The binder covered a mostly β-stranded surface of a DUF2283 domain-containing protein from a Candidatus Pacearchaeota archaeon, where aromatic side chains lay among acidic ones. The binder was a nanobody of 121 residues, numbered here sequentially rather than by an antibody scheme. All structures and binding outcomes were computed predictions, and none was measured experimentally.

Target sequence: MTDTIYEIYYDKEADFLEVFFGEPTPCYAEEPEEGVFIRKDENTNEVKSVGILSFGKRAYLLKKLLQNLNKTLPNEIDISD

Starting nanobody: EVQLVESGGGLVQAGGFLRLSCELRGSTISSYAMAWFRQAPGKEREFVAGMSRGPTYMEFVKGRFTISRDNAKSTVYLQMSSLKPEDTAIYFCARGRSRFALQHYSVSAYWGRGTQVTVSS

In silico complex, binder last:
């Protein structure tokens, strides 16, 4: 099974990126390292989103996080308002 | 003009319950992320719970708090149970600029003035 449905949101003023996977469900939030947020479904622990604060300086973290979570994105992402 | 009005705070003993309300005036809530943050003296404002595409809770509430909303009343609620002295803080309601996540105080938002919650031992 693939997690091919996703949305991407970027808050330019806060330099915050969040990538969402699948349909929304109730979640608990974790901050495994400073400025990195993971939301997991409260019943299944499925990752429902990842968020990165100060994304402009740390864009490399997105690919690394997605690989570690076995999530994929298109080869190119347009992060415009 | 958008205005957020929090209420329901107060003094309660440990183990007690409170229900906070946040009424959004000048707008509906259905298209926006709503969140509760809290700030204790000498600390940064921290995320507690949010309602965007669905509810999200910080781990330190561990099933003790429940966020909900009533679109007809343009009101979001925070039901707090099993309260502890460390929950003592000013609780702020926030509305994001879109339906997407509002999980950090630096993300763009409109803020209420806050409501004090004090939990005594």
């Amino acid at each position: 099974m693939t997690d091919t449905i996703y949305e991407i949101y970027y808050d330019k003023e806060a330099d915050f990126l969040e990538v969402f996977f699948g349909e929304p469900t109730p979640c608990y939030a974790e901050e495994p390292e400073e400025g990195v947020f993971i939301r997991k479904d409260e019943n299944t622990n499925e990752v429902k989103s990842v968020g990165i604060l100060s994304f402009g300086k740390r864009a490399y973290l997105l690919k690394k996080l997605l690989q570690n979570l076995n999530k994929t994105l298109p080869n190119e992402i347009d992060i415009s308002d | 003009e958008v205005q957020l009005v929090e209420s329901g705070g107060g003094l309660v003993q440990a183990g007690g319950f409170l229900r906070l309300s946040c009424e959004l005036r000048g707008s509906t809530i259905s298209s926006y992320a709503m969140a509760w943050f809290r700030q204790a003296p000498g600390k940064e404002r921290e995320f507690v719970a949010g309602m965007s595409r669905g509810p999200t809770y910080m781990e330190f509430v561990k099933g003790r708090f429940t966020i909900s909303r009533d679109n007809a009343k343009s009101t979001v609620y925070l039901q707090m149970s099993s309260l502890k002295p460390e929950d003592t803080a000013i609780y702020f309601c926030a509305r994001g600029r879109s339906r997407f996540a509002l999980q950090h105080y630096s993300v763009s938002a409109y803020w209420g003035r806050g409501t004090q919650v004090t939990v005594s031992s």

In the starting model, the nanobody's CDR2 loop made backbone hydrogen bonds with target Cys27 and Ala29. Its CDR3 loop lay over target Tyr9, Phe16, Phe20 and Phe37 and formed salt bridges with Glu7 and Glu13. All mutations were in the nanobody, and each mutant was built on and compared with the current lead, initially this design.

## Mutant 1

Pro55Gly + Phe100Leu was predicted to be a much worse binder. In CDR2, Pro55 had rested against target Pro26 and hydrogen-bonded through its backbone to Cys27, while Phe100 in CDR3 had contacted target Tyr9 and Phe20. The mutant could not be placed reliably. A looser loop, the loss of an aromatic ring, or both may have been responsible.

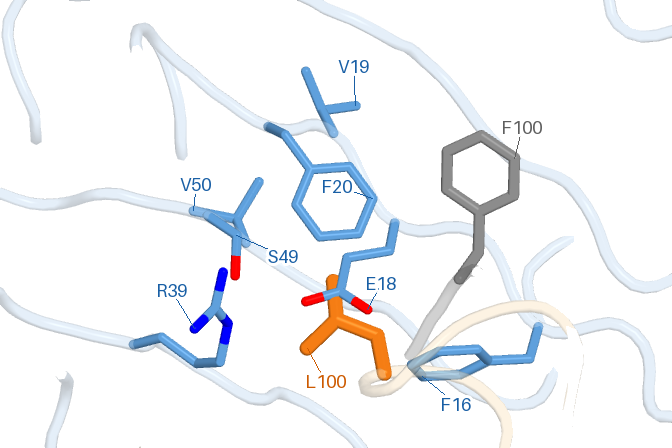
Phe100Leu overlaid on the earlier pose near target Phe16, Glu18 and Phe20, with the old side chain gray, the new one orange and target residues blue. Throughout, dashed lines are the polar contacts of just the one model drawn; only those that persist from model to model count as bonds in the text.

## Mutant 2

Under Phe100Tyr + Gln103Leu, predicted binding was better, and this mutant became the current lead. Tyr100 preserved the contacts with target Tyr9 and Phe20. Gln103 had packed only against target Arg39, whereas Leu103 also reached Phe16 and Phe37, plausibly a better match for those nonpolar rings. In CDR2, Glu59 gained a backbone hydrogen bond to target Ala29, although Arg53 lost its contacts with target Phe20 and Gly22.

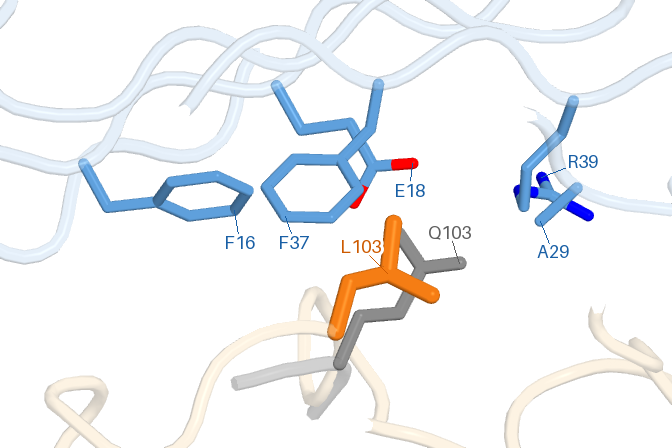
Gln103Leu with target Phe16, Phe37 and Arg39.

## Mutant 3

In terms of modelled binding, Val107Met was an improvement, and it was carried forward. This CDR3 side chain stayed against target Phe16 but exchanged a contact with Asp11 for one with Ala14. The longer, flexible methionine may have fitted this nonpolar spot better. Nearby, binder Arg97 gained packing against target Asp11, and binder Ser98 a hydrogen bond to target Tyr9.

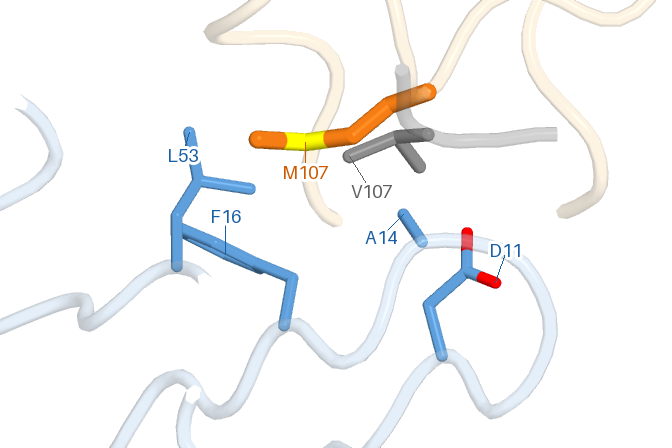
Val107Met with target Asp11, Ala14 and Phe16.

## Mutant 4

Following Arg53Tyr + Arg97Glu, the target was expected to be bound less well than by the current lead. Tyr53 kept the contact with target Pro24 but could not form the salt bridge to Glu7. Arg97 had paired with target Asp11 and Glu13, whereas Glu97 made no stable contact, consistent with repulsion between acidic groups.

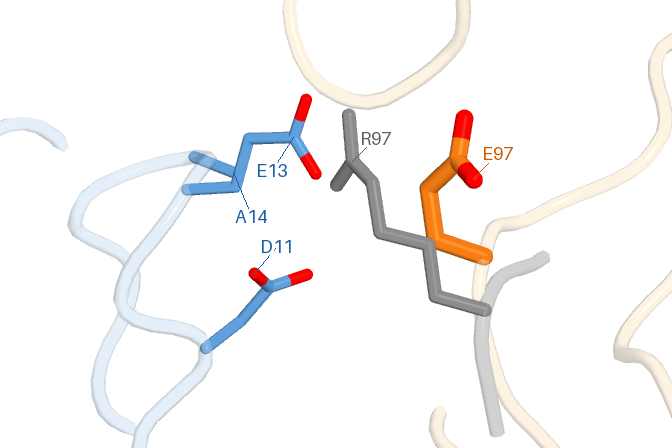
Arg97Glu with target Asp11 and Glu13.

## Mutant 5

The computed affinity of Arg53Lys + Pro55Val came out far behind that of the current lead. Lys53 retained the salt bridge to target Glu7 but left Pro24 for Phe20 and Arg39. Val55 kept the backbone bond to target Cys27 without packing on Pro26. Binder Tyr57 also lost target Tyr28, and binder Arg97 lost target Asp11, suggesting a disturbance across both loops.

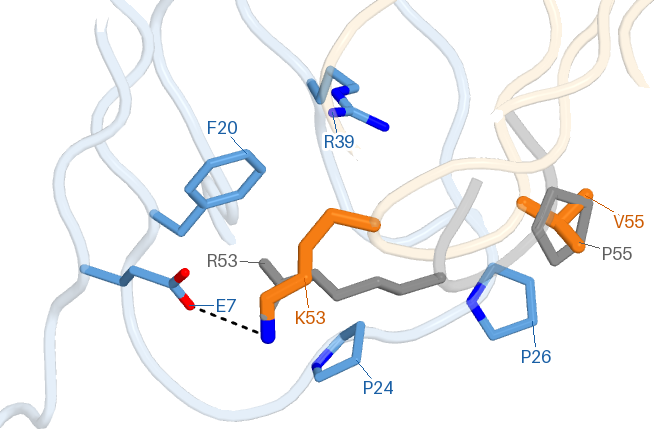
Arg53Lys + Pro55Val with target Glu7, Phe20, Pro24 and Pro26.

## Mutant 6

According to the model, Tyr57Arg + Tyr100Arg probably lowered affinity sharply, and no dependable pose emerged. In the current lead, Tyr57 lay against target Tyr28, while Tyr100 contacted target Tyr9 and Phe20 and hydrogen-bonded to Glu7. Despite the acidic surface, added positive charge apparently could not replace both rings.

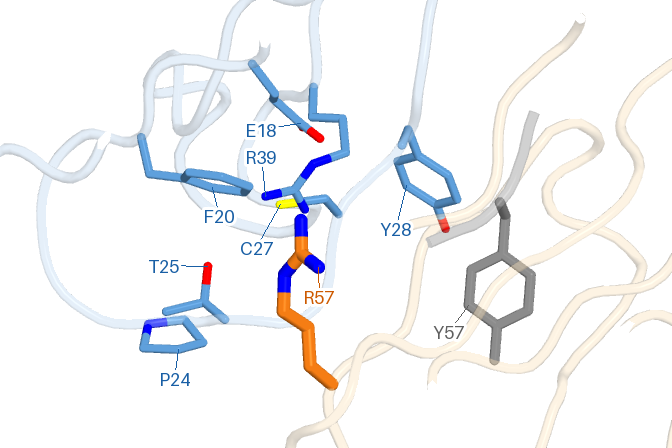
Tyr57Arg overlaid on the earlier pose near target Cys27, Tyr28 and Arg39.

## Mutant 7

Tyr57Trp + Tyr100Thr was scored as a far weaker predicted binder, with no trustworthy placement on the target. Threonine was probably too short to span target Tyr9 and Phe20 as Tyr100 had, and tryptophan may have been too bulky beside target Tyr28. The two effects could not be separated.

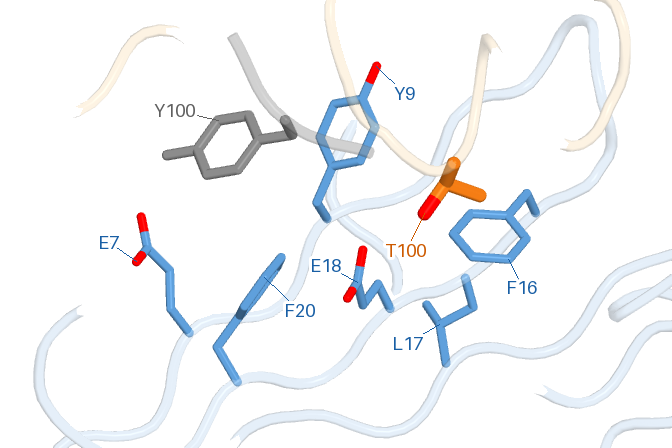
Tyr100Thr overlaid on the earlier pose near target Glu7, Tyr9 and Phe20.

## Mutant 8

Under Glu59Arg + Tyr100Phe, predicted binding was essentially unaffected, and the current lead was retained. Arg59 replaced a like-charge approach to target Glu30 with a salt bridge and added packing on Tyr28. Phe100 kept target Tyr9 and Phe20 but lost the hydrogen bond to Glu7. Either the gain offset the loss or neither mattered much.

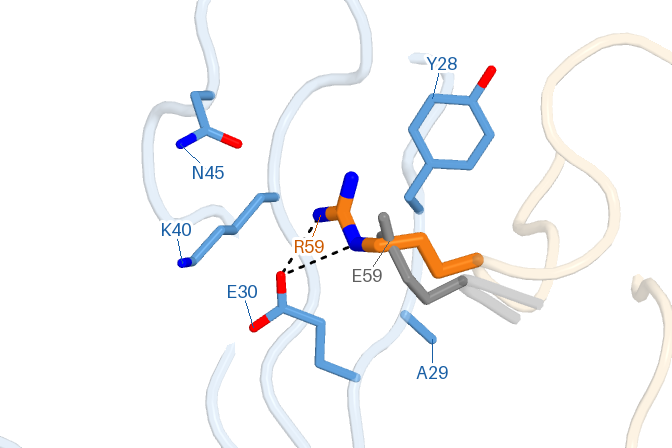
Glu59Arg with target Tyr28, Ala29 and Glu30.

## Mutant 9

For modelled binding, Ser106Trp + Met107Phe was a large step backward. Ser106 in CDR3 had only grazed target Ala14 and Leu53, whereas Trp106 packed against Leu53. Phe107 kept methionine's contacts with target Ala14 and Phe16 and also reached Leu53, while binder Arg97 lost its packing on target Asp11. The added contacts did not explain the decline, though two adjacent rings may have strained the loop.

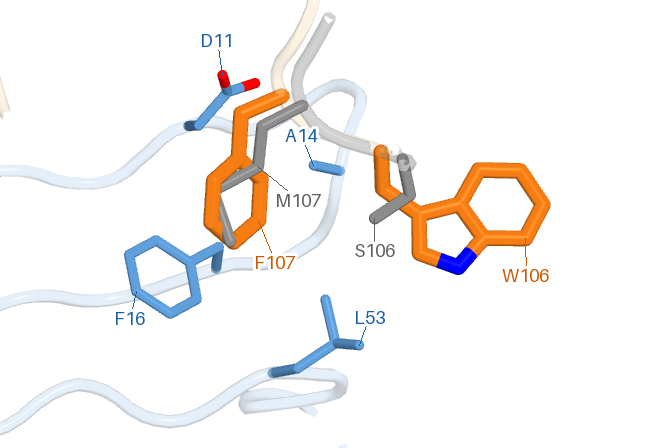
Ser106Trp + Met107Phe with target Ala14, Phe16 and Leu53.

## Mutant 10

After Arg53Asn + Ser98Ile, the target was predicted to be held much more weakly. Asn53 still touched target Pro24, but the salt bridge to Glu7 was gone. Ile98 packed against target Tyr9 without the hydrogen bond that serine had supplied. Each substitution thus removed a polar interaction, and either could have contributed.

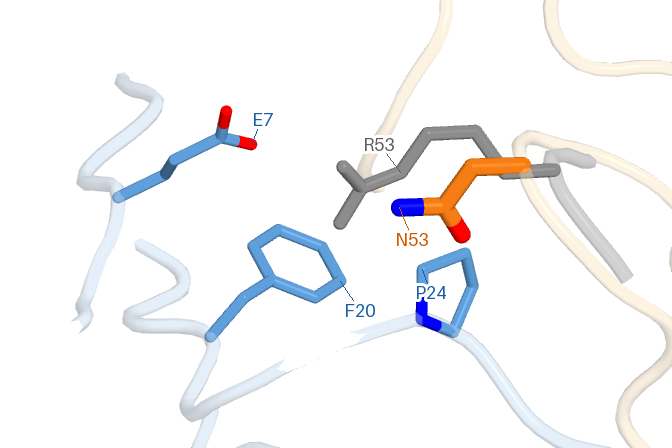
Arg53Asn with target Glu7, Phe20 and Pro24.

## Mutant 11

The expected affinity of Arg53Lys alone fell far short of the current lead's. Lys53 contacted target Pro24 but did not pair with Glu7, and binder Arg97 lost its salt bridge to target Asp11. Positive charge at position 53 was evidently insufficient. Because mutant 5 had fared poorly with the Glu7 bridge intact, arginine's reach or shape may also have helped seat the loops.

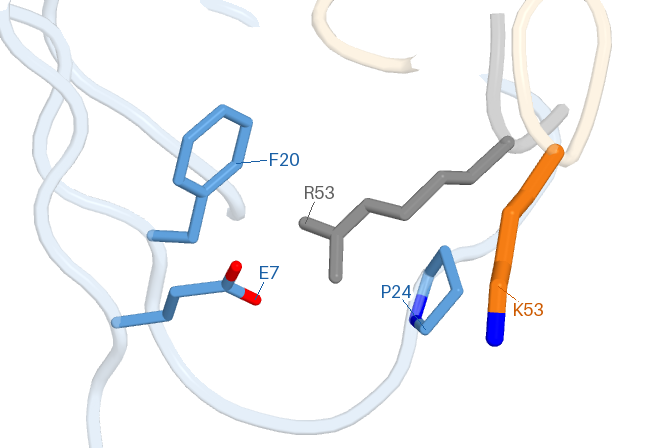
Arg53Lys with target Glu7, Phe20 and Pro24.

## Mutant 12

In the model, Thr56Lys + Ala101Phe probably weakened binding greatly and left the pose uncertain. Thr56 in CDR2 had hydrogen-bonded to target Arg39, and Ala101 in CDR3 had rested on target Phe16. Lysine would have brought a like charge near Arg39, while phenylalanine may have crowded the space that alanine occupied.

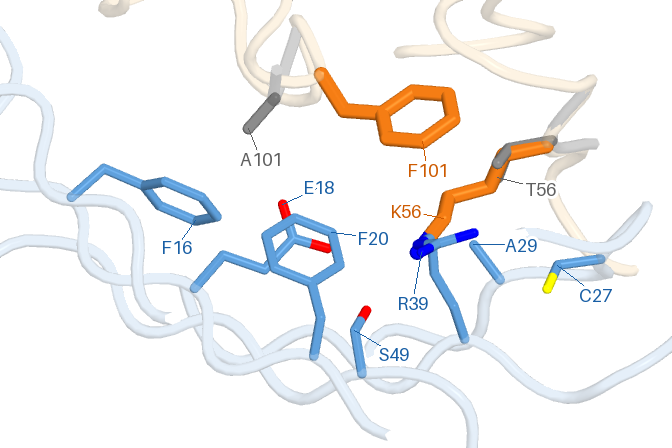
Thr56Lys + Ala101Phe overlaid on the earlier pose near target Phe16, Glu18 and Arg39.

## Mutant 13

Arg97Tyr + Tyr100Asp was, by prediction, a much poorer binder. Tyr97 touched target Glu13 but gave up both of arginine's salt bridges. Asp100 kept only target Tyr9, losing Glu7 and Phe20, and binder Ser98 no longer contacted the target's Tyr9. The pair made the nanobody more negative against an acidic surface and removed a ring from the aromatic patch, both plausible costs.

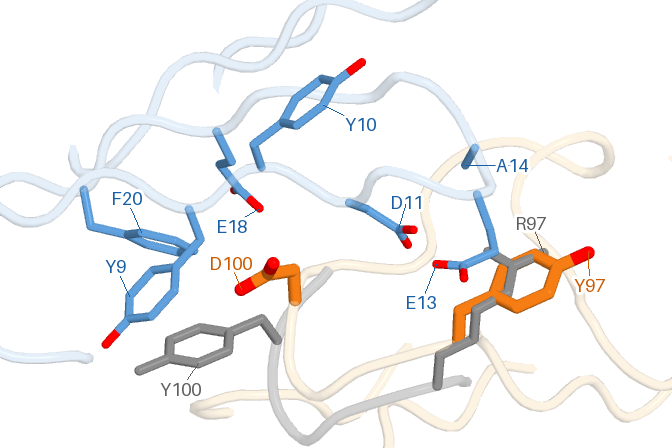
Arg97Tyr + Tyr100Asp with target Tyr9, Asp11, Glu13 and Phe20.

## Mutant 14

With Pro55Phe + Ala101Glu, computed binding was far worse, and the complex could not be modelled with confidence. The mutant replaced the rigid proline that had met target Pro26 with a large ring. It also put an acid where alanine had touched target Phe16, near the target's own Glu18. Either change could have upset the fit.

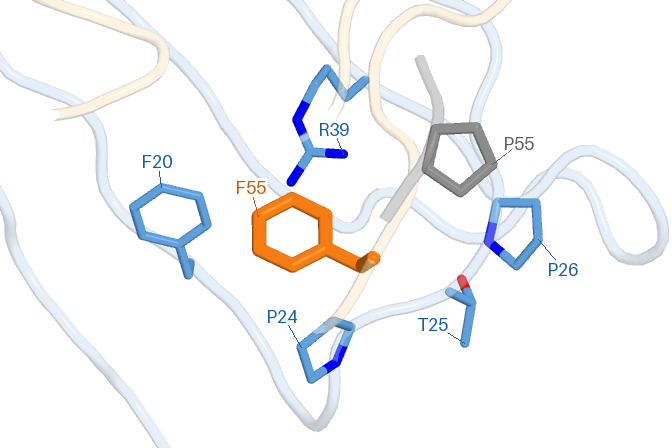
Pro55Phe overlaid on the earlier pose near target Pro24, Thr25 and Pro26.

## Mutant 15

In predicted binding, Arg97Lys + Ala101Leu was an advance, and it became the current lead. Lys97 kept the salt bridges to target Asp11 and Glu13 without arginine's additional packing. Leu101 contacted target Arg39, where alanine had met Phe16. Binder Leu103 moved off target Arg39 and settled against Phe16, and binder Thr56 gained target Cys27, although binder His104 lost target Phe37. This repacking may have tightened the interface, but neither mutation was tested alone.

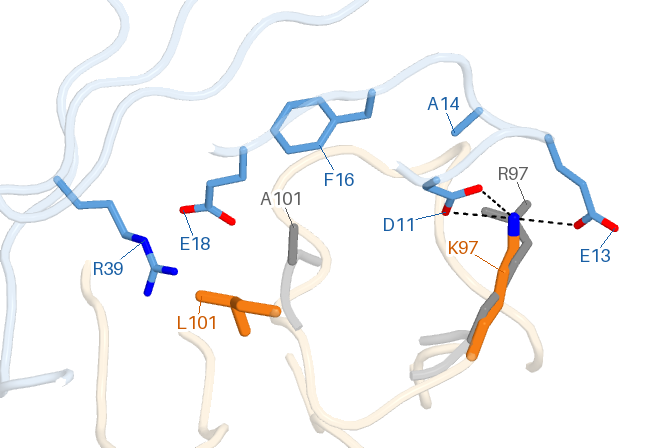
Arg97Lys + Ala101Leu with target Asp11, Glu13, Phe16 and Arg39.

## Mutant 16

Following Gly54Ser + Ser98Asn, the target was expected to be bound about as well as before, so the pair was not adopted. Gly54 in CDR2 had made no lasting contact, whereas Ser54 hydrogen-bonded to the backbone of target Thr25 and touched Pro26. Asn98 preserved the hydrogen bond to target Tyr9 and added packing there. The extra contacts brought no evident benefit.

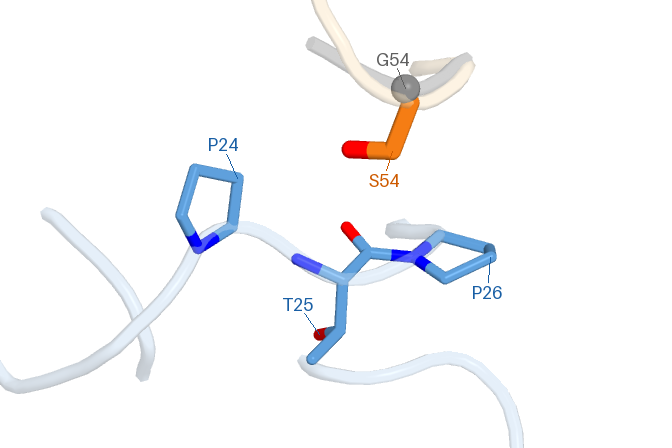
Gly54Ser with target Pro24, Thr25 and Pro26.

## Mutant 17

The modelled affinity of Tyr57His came out far below that of the current lead. His57 retained the backbone hydrogen bonds to target Cys27 and Ala29 but no longer packed against Tyr28. Backbone pairing therefore appeared insufficient by itself, and the smaller, more polar ring probably covered that target tyrosine poorly.

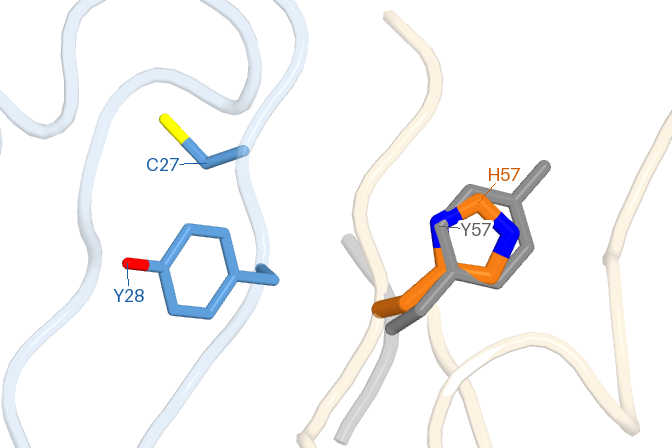
Tyr57His with target Cys27 and Tyr28.

## Mutant 18

By the model's estimate, Thr56Phe + Met107Ile probably reduced affinity severely, and no reliable pose was found. Thr56 had fitted against target Cys27 and Arg39, using a hydroxyl that phenylalanine lacks. Isoleucine, branched like the original valine, may have lain against target Phe16 less well than Met107.

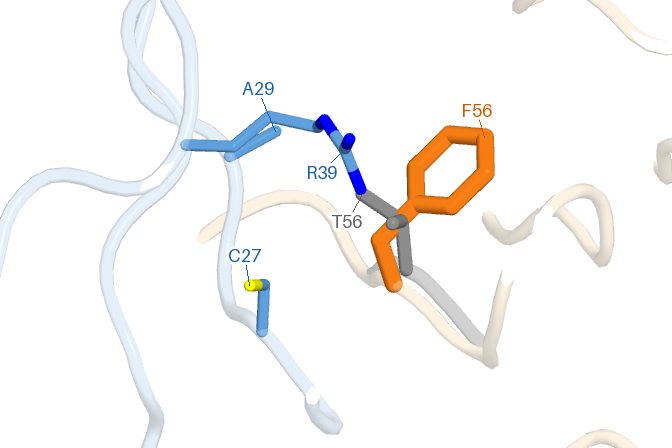
Thr56Phe near target Cys27, Ala29 and Arg39.

## Final design

The best design was mutant 15, which carried Arg97Lys + Phe100Tyr + Ala101Leu + Gln103Leu + Val107Met, all in CDR3. It was predicted to bind far better than the starting nanobody, with a confidently modelled interface.

Final sequence: EVQLVESGGGLVQAGGFLRLSCELRGSTISSYAMAWFRQAPGKEREFVAGMSRGPTYMEFVKGRFTISRDNAKSTVYLQMSSLKPEDTAIYFCARGKSRYLLLHYSMSAYWGRGTQVTVSS

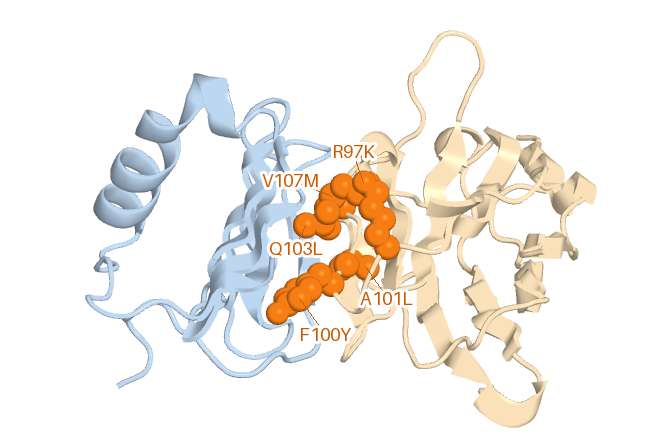
The final complex, with the target pale blue, the nanobody pale orange and the side chains that differ from the start as orange spheres.

## What the predictions favored

In CDR2, the predictions favored the original residues, paired by their backbone with target Cys27 and Ala29. Single substitutions supported binder Tyr57 against target Tyr28 and arginine over lysine at position 53, although Arg53 contacted only target Pro24 in the final model. Binder Pro55 against target Pro26 and Thr56 beside target Arg39 also seemed worth keeping, but were changed only in double mutants.

In CDR3, they favored a phenylalanine or tyrosine ring at position 100 over target Tyr9 and Phe20, and aliphatic side chains nearby: Leu101 against target Arg39, Leu103 against target Phe16 and Phe37, and Met107 against target Phe16. The acidic residues were best met by lysine or arginine at 97, facing target Asp11 and Glu13, and by the unaltered Arg99, facing target Glu7. Serine or asparagine at 98 supplied a hydrogen bond to target Tyr9.

The changes to avoid, judged from paired mutations, were acids at 97, 100 or 101, nonaromatic residues at 100, and large rings at 55, 56, 101, 106 or 107. Additional contacts alone did not ensure better predicted binding.